Client: What surface of the target does this binder cover?

Consultant: A mostly loop-built patch of a phage gp6-like head-tail connector protein from Eubacteriales, with exposed hydrophobic side chains bordered by charges. The structures and binding verdicts here are all computed, with no experiment behind them.

Client: The target sequence is: MAEAVEIKKDELFKRFCRRIKKDITSLDDVDVLTLYDFLEDAERQVIRKAYPFGATEAKAAAALKEYSHVVINVADYIYSKDGAIGETQHTVAGVTRQYGGAGVPSDFFYDIIPEVGVL

The starting minibinder is: QSPMEEFLEKLQEVKEKLLEMSIEQLEEYQDGFEEIYEVQKKHPKDEEVIEELAEVIKAIAEALEIKRNQ

Modelled complex:
Amino acid sequence: MAEAVEIKKDELFKRFCRRIKKDITSLDDVDVLTLYDFLEDAERQVIRKAYPFGATEAKAAAALKEYSHVVINVADYIYSKDGAIGETQHTVAGVTRQYGGAGVPSDFFYDIIPEVGVL
Amino acid sequence: QSPMEEFLEKLQEVKEKLLEMSIEQLEEYQDGFEEIYEVQKKHPKDEEVIEELAEVIKAIAEALEIKRNQ
């Protein structure tokens, strides 16, 4: 569908797929959406660490650009944790719920300098 | 005016907004900032940021004390 086509164009999604050694052209729509959910979860966590009081859309975009390496590392961790728990491809394909960010070691975020002085 | 003095003036505005928040919201902020603070102390990048985090955490704790006694 058009959503998966647009996701495949996203540069960060392409980097994520390369990191986890997935050929983006071989992914069906369910796989694309599942992997994108992991990426979005990582993005939200990075934004929250960078802007603990909350971010405008512009600040969120800047954080994702500045800390893209952290986003990729966290997304890779979420992906690997999901694979270790879900042993079959049906488990991965059938599960849209994520772990809600719980269990990502806080040391993943050591490179982030938080904005603390302003809401 | 020093950077810390400028931060503390802005922090006063934050303190006023903290008092408008629910206890649940403040507890969420407290947990989040304490986690960030511990990472920053273990991997110090900027001592000024560490000092600012400590002041924000203190402000949240003070707001919680006020609201819990209402």
């Amino acid at each position: 569908m058009a959503e998966a086509v647009e996701i495949k164009k996203d540069e960060l999604f392409k980097r994520f797929c390369r990191r986890i050694k997935k050929d983006i052209t071989s992914l069906d729509d369910v796989d694309v959406l599942t992997l994108y959910d992991f990426l979005e979860d990582a993005e939200r966590q990075v934004i929250r660490k960078a802007y603990p009081f909350g971010a405008t859309e512009a600040k969120a975009a800047a954080a994702l650009k500045e800390y893209s390496h952290v986003v990729i590392n966290v997304a890779d961790y979420i992906y690997s944790k999901d694979g270790a728990i879900g042993e079959t491809q049906h488990t991965v394909a059938g599960v849209t719920r994520q772990y809600g960010g719980a269990g990502v070691p806080s040391d993943f975020f050591y490179d982030i300098i938080p904005e603390v002085g302003v809401l | 005016q020093s950077p810390m003095e400028e931060f503390l003036e802005k922090l006063q505005e934050v303190k006023e907004k903290l008092l408008e928040m629910s206890i649940e919201q403040l507890e969420e902020y407290q947990d989040g900032f304490e986690e960030i603070y511990e990472v920053q102390k273990k991997h110090p990048k900027d001592e000024e940021v560490i000092e600012e985090l400590a002041e924000v955490i203190k402000a949240i704790a003070e707001a919680l004390e006020i609201k819990r006694n209402q």

How do they meet?

Consultant: The binder's three helices cover target P52, F53 and the stretch from P114 to L119. Binder E35, K42 and K45 form salt bridges with target K49, D107 and D111, respectively. Each mutant is made from and compared with the template, the best binder so far.

Client: What is your verdict on Q40V+H43N: help, hindrance or neither?

Consultant: A large predicted hindrance. Q40 hydrogen-bonds to the backbone of target I112, and H43 rests against target Y110. Valine cannot make that bond, which may matter, but the mutant has no reliable placement to inspect.

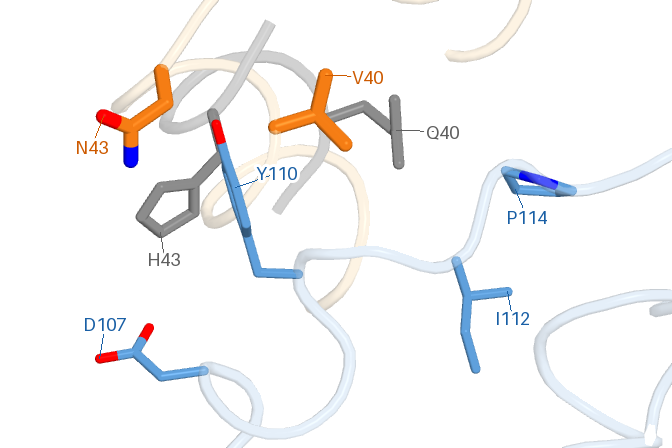
Q40V+H43N near target I112 and Y110, with old side chains gray, new ones orange and target residues blue. Dashes in these pictures mark polar contacts in a single prediction; the text goes by what most predictions agree on, which may be fewer bonds.

Client: Does F7L+V39I give the target a stronger partner?

Consultant: No, a weaker one is predicted. I39 keeps valine's contacts with target S106 and Y110 and adds K49 and F109, while binder L18 and Y29 gain contacts with target F53. But L7 loses phenylalanine's hold on target V116 and G117, which probably outweighs those gains.

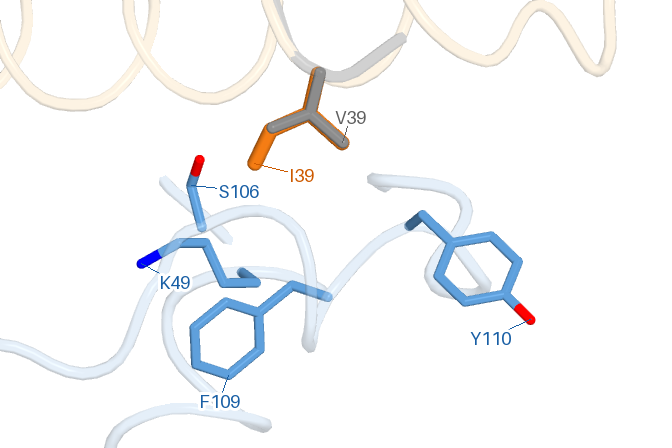
V39I beside target K49, S106, F109 and Y110.

Client: Does H43R+E62Y make the binder stickier?

Consultant: No, far less sticky in the prediction, with no trustworthy bound arrangement. Arginine replaces the ring lying against target Y110, while E62 has no stable target contact to lose. Their effects cannot be separated.

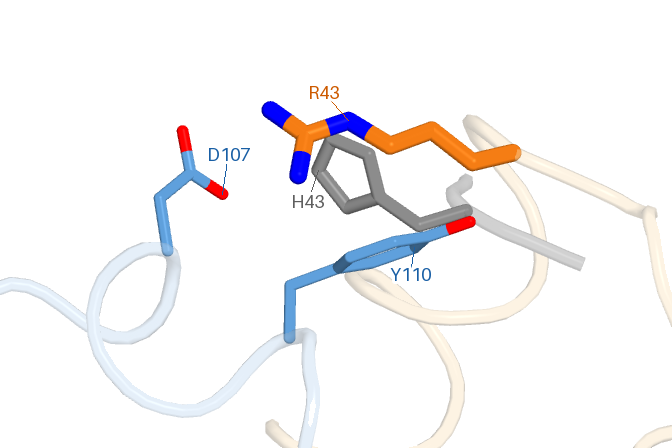
H43R beside target D107 and Y110.

Client: Does F33M+L53Y improve binding, or is it a liability?

Consultant: It's a major predicted liability. Binder F33 covers target P52, F53 and V116, and binder L53 meets target P114 and V116. The mutant's placement is uncertain; removing one ring and adding another plausibly spoils this hydrophobic fit.

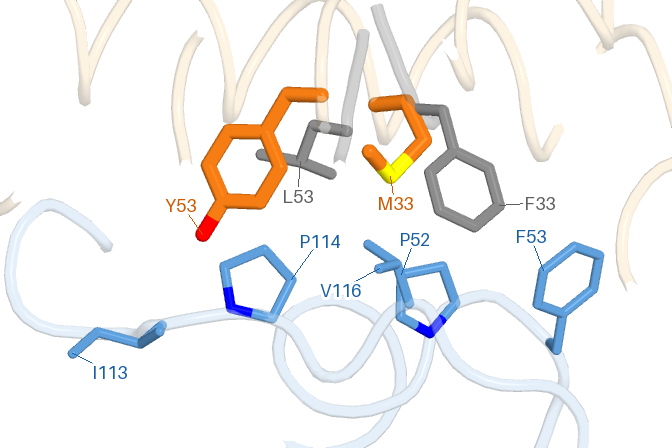
F33M+L53Y among target P52, F53, P114 and V116.

Client: Tighter or looser after F33W+Q40M?

Consultant: Much looser, as modelled, with no dependable new contacts. Tryptophan may crowd target P52 and F53, and methionine cannot reproduce glutamine's hydrogen bond to target I112.

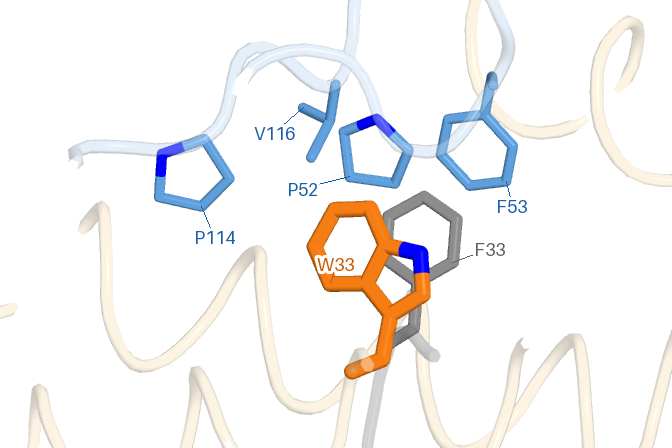
F33W beside target P52, F53 and V116.

Client: Is binding enhanced by L18F+H43K?

Consultant: No, predicted binding is diminished. L18 only grazes target F53, and lysine removes the ring next to target Y110. The mutant settles nowhere convincingly, so the cause stays open.

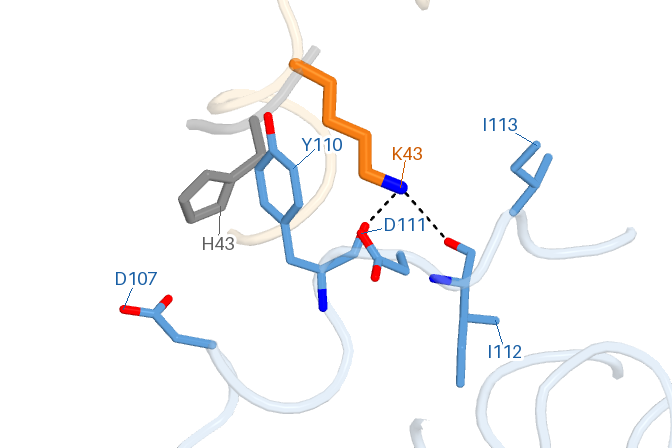
H43K near target D107, Y110 and D111.

Client: Is V14E+K42H a help or a hindrance?

Consultant: A severe hindrance, by prediction. V14E puts a charge where valine touches target F53, and mostly neutral histidine is a poor substitute in the salt bridge to target D107. Either could explain why no clear binding position emerges.

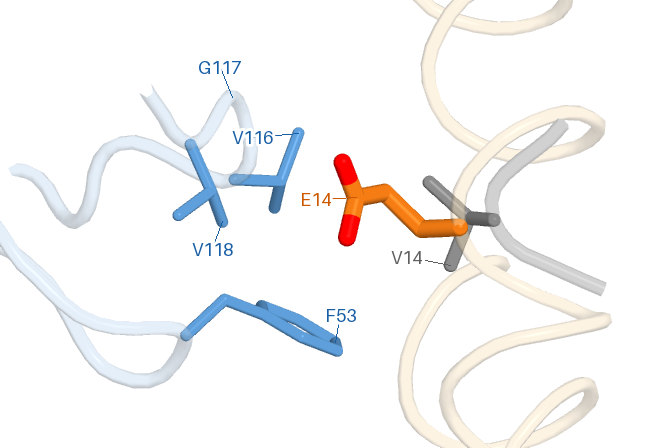
V14E near target F53, V116 and G117.

Client: Would F7Y+V56L make a stronger partner?

Consultant: No, a far weaker one is expected. F7 lies against target V116 and G117, and V56 against target F53. Both mutations add bulk where space may be short, though the new geometry is unresolved.

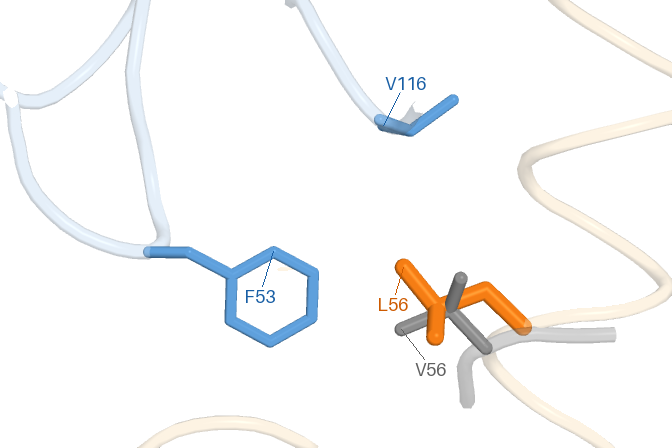
V56L beside target F53 and V116.

Client: Is K10Q+Y29I any stickier?

Consultant: No, it is computed to be much less sticky, without a reliable placement. K10 merely brushes target G117, whereas Y29 leans on target F53. Losing that aromatic pairing is a plausible cause, but it isn't isolated.

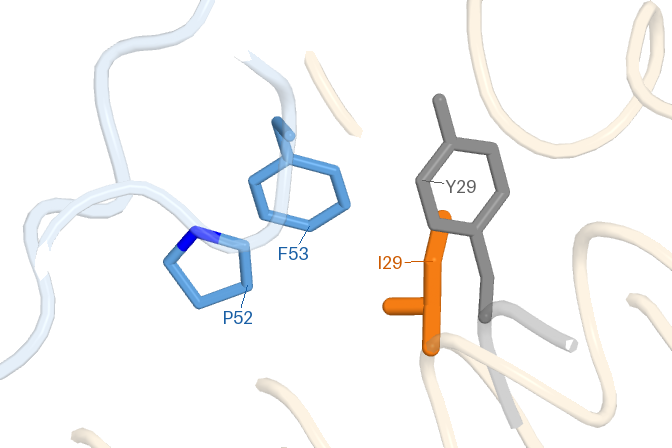
Y29I beside target P52 and F53.

Client: Is K10T+H43R an improvement or a liability?

Consultant: A predicted liability. The original residues sit by target G117 and Y110, and their replacements cannot be placed confidently. Every H43 replacement fares worse, suggesting that histidine suits target Y110, although each comes with another mutation.

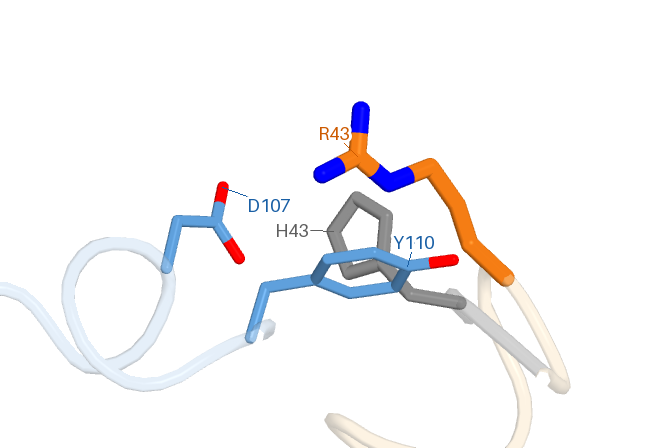
H43R near target D107 and Y110.

Client: Tighter or looser binding after V39I+E52Q?

Consultant: Much tighter, as predicted, so this becomes the template. Isoleucine's extra carbon again extends contact from target S106 and Y110 to K49 and F109. Q52 touches target V116 as glutamate does, but without a charge beside that hydrophobic side chain. Binder Y29 also reaches target L119. Either mutation may contribute, though V39I is not enough when paired with F7L.

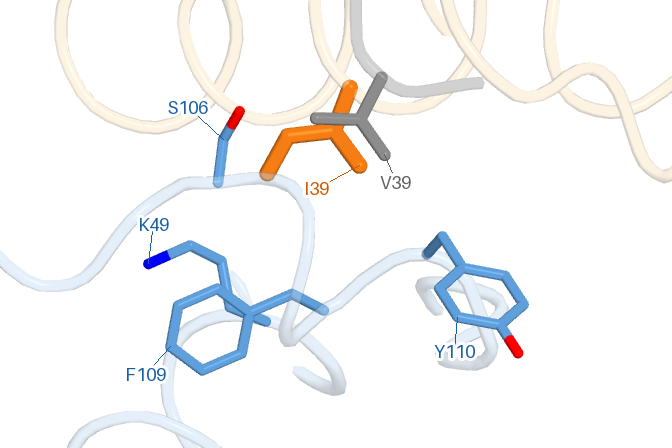
V39I among target K49, S106, F109 and Y110.

Client: Does K10R+K45E enhance binding?

Consultant: No, modelled binding is greatly diminished. K45 lies along target Y110 and pairs with target D111; E45 loses the salt bridge and scarcely reaches the ring. Charge repulsion is a likely factor. R10, like lysine, only skims the target near G117.

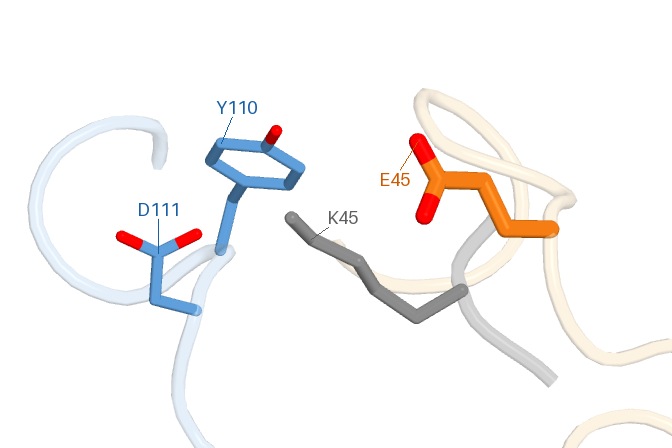
K45E beside target Y110 and D111.

Client: Your verdict on L18I+L53R?

Consultant: A large predicted hindrance, leaving no credible bound arrangement. L18 has only glancing contact with target F53 and L119, but binder L53 sits on target P114 and V116, where burying arginine's charge would probably be costly.

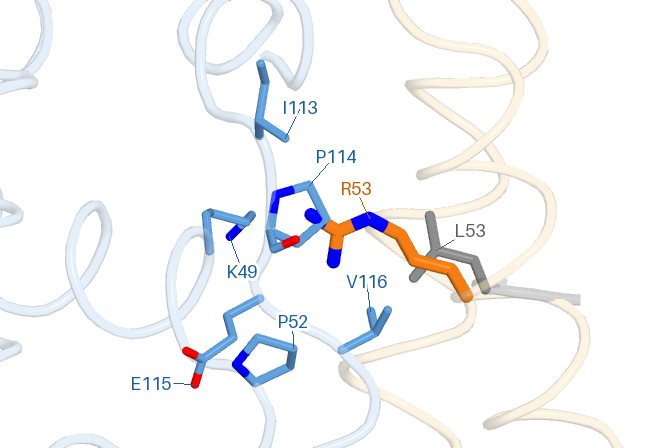
L53R laid onto the earlier design's pose, near target P52, P114 and V116.

Client: Does K17E+Y29L offer a stronger partner than the template?

Consultant: No, a much weaker one in the prediction. E17 still touches target L119 and L29 still touches target F53, but binder positions 29 and 21 both lose target L119. Thinner coverage of that leucine may be responsible, along with the missing ring or reversed charge.

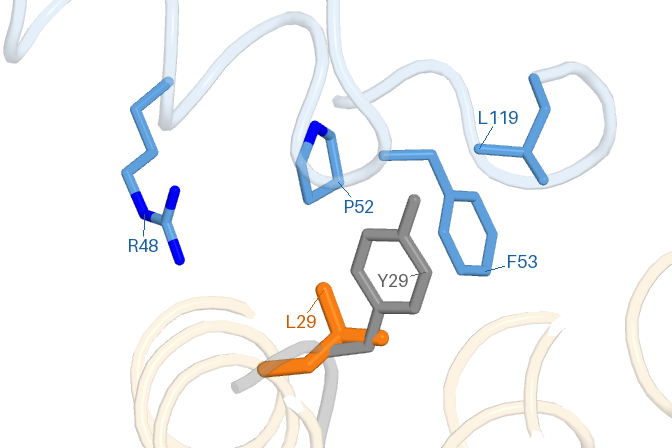
Y29L near target P52, F53 and L119.

Client: Does V14I+Q25V make it stickier?

Consultant: Yes, predicted to be stickier, and it becomes the template. I14 meets target F53, G117 and L119, as valine does in the preceding template, perhaps filling the space better. Position 25 has no lasting target contact before or after. Binder V56 gains target V116 while binder Y29 loses target L119, so the contacts don't fully explain the gain.

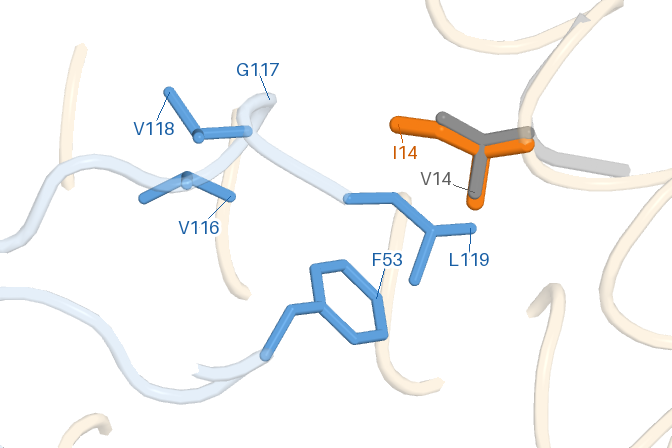
V14I beside target F53, G117 and L119.

Client: Does F33W+V56M improve binding, or is it a liability?

Consultant: It's a serious predicted liability. W33 keeps target P52 and F53 and adds V116, while M56 keeps target F53 but loses V116. That exchange hardly explains the drop, though both mutants carrying F33W do badly, hinting at a poor fit for the larger ring.

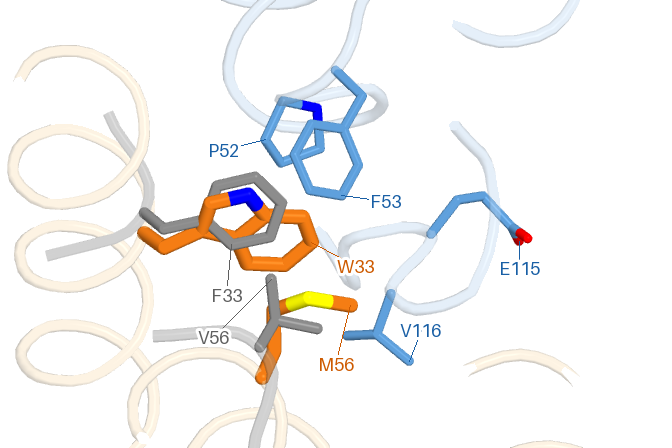
F33W+V56M among target P52, F53 and V116.

Client: Which design is best overall?

Consultant: The one carrying V14I+Q25V+V39I+E52Q, with a confidently modelled interface and far better predicted binding than the start. Its sequence is: QSPMEEFLEKLQEIKEKLLEMSIEVLEEYQDGFEEIYEIQKKHPKDEEVIEQLAEVIKAIAEALEIKRNQ

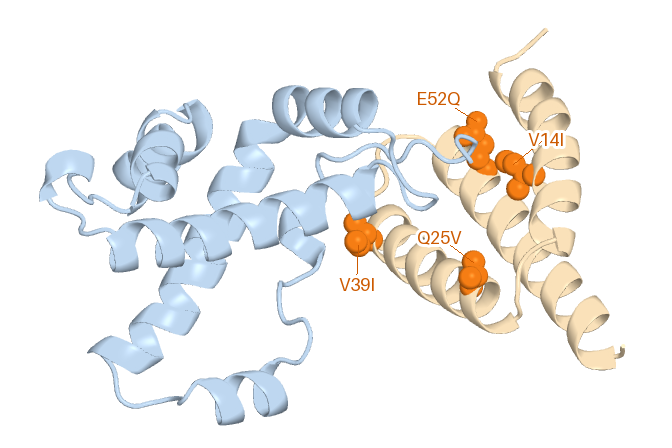
The final complex, with the target pale blue, the binder pale orange and V14I+Q25V+V39I+E52Q as orange spheres.

Client: What does this target want from a binder?

Consultant: The predictions favor closely fitted hydrophobic coverage. Binder Y29, F33, I14 and V56 surround target F53. Binder I36, V49 and L53 supply aliphatic side chains for target P114, and binder F7 and neutral Q52 meet target V116. Binder I14, K17 and M21 cover target L119, while binder I39 reaches target K49, S106 and F109.

Around that, they favor matched polar groups on the binder: Q40 and Y29 hydrogen-bonding to the target backbone at I112 and F53, H43 against target Y110 and D107, acidic E35 opposite target K49, and basic K42 and K45 opposite target D107 and D111.

They disfavor new charges in the hydrophobic patch, broken salt bridges, replacing the binder's aromatic residues or Q40, and larger side chains at binder positions 53 and 56. Because the mutations come in pairs, each single-position preference is an inference, but the predicted gains come with modest changes that keep those anchors.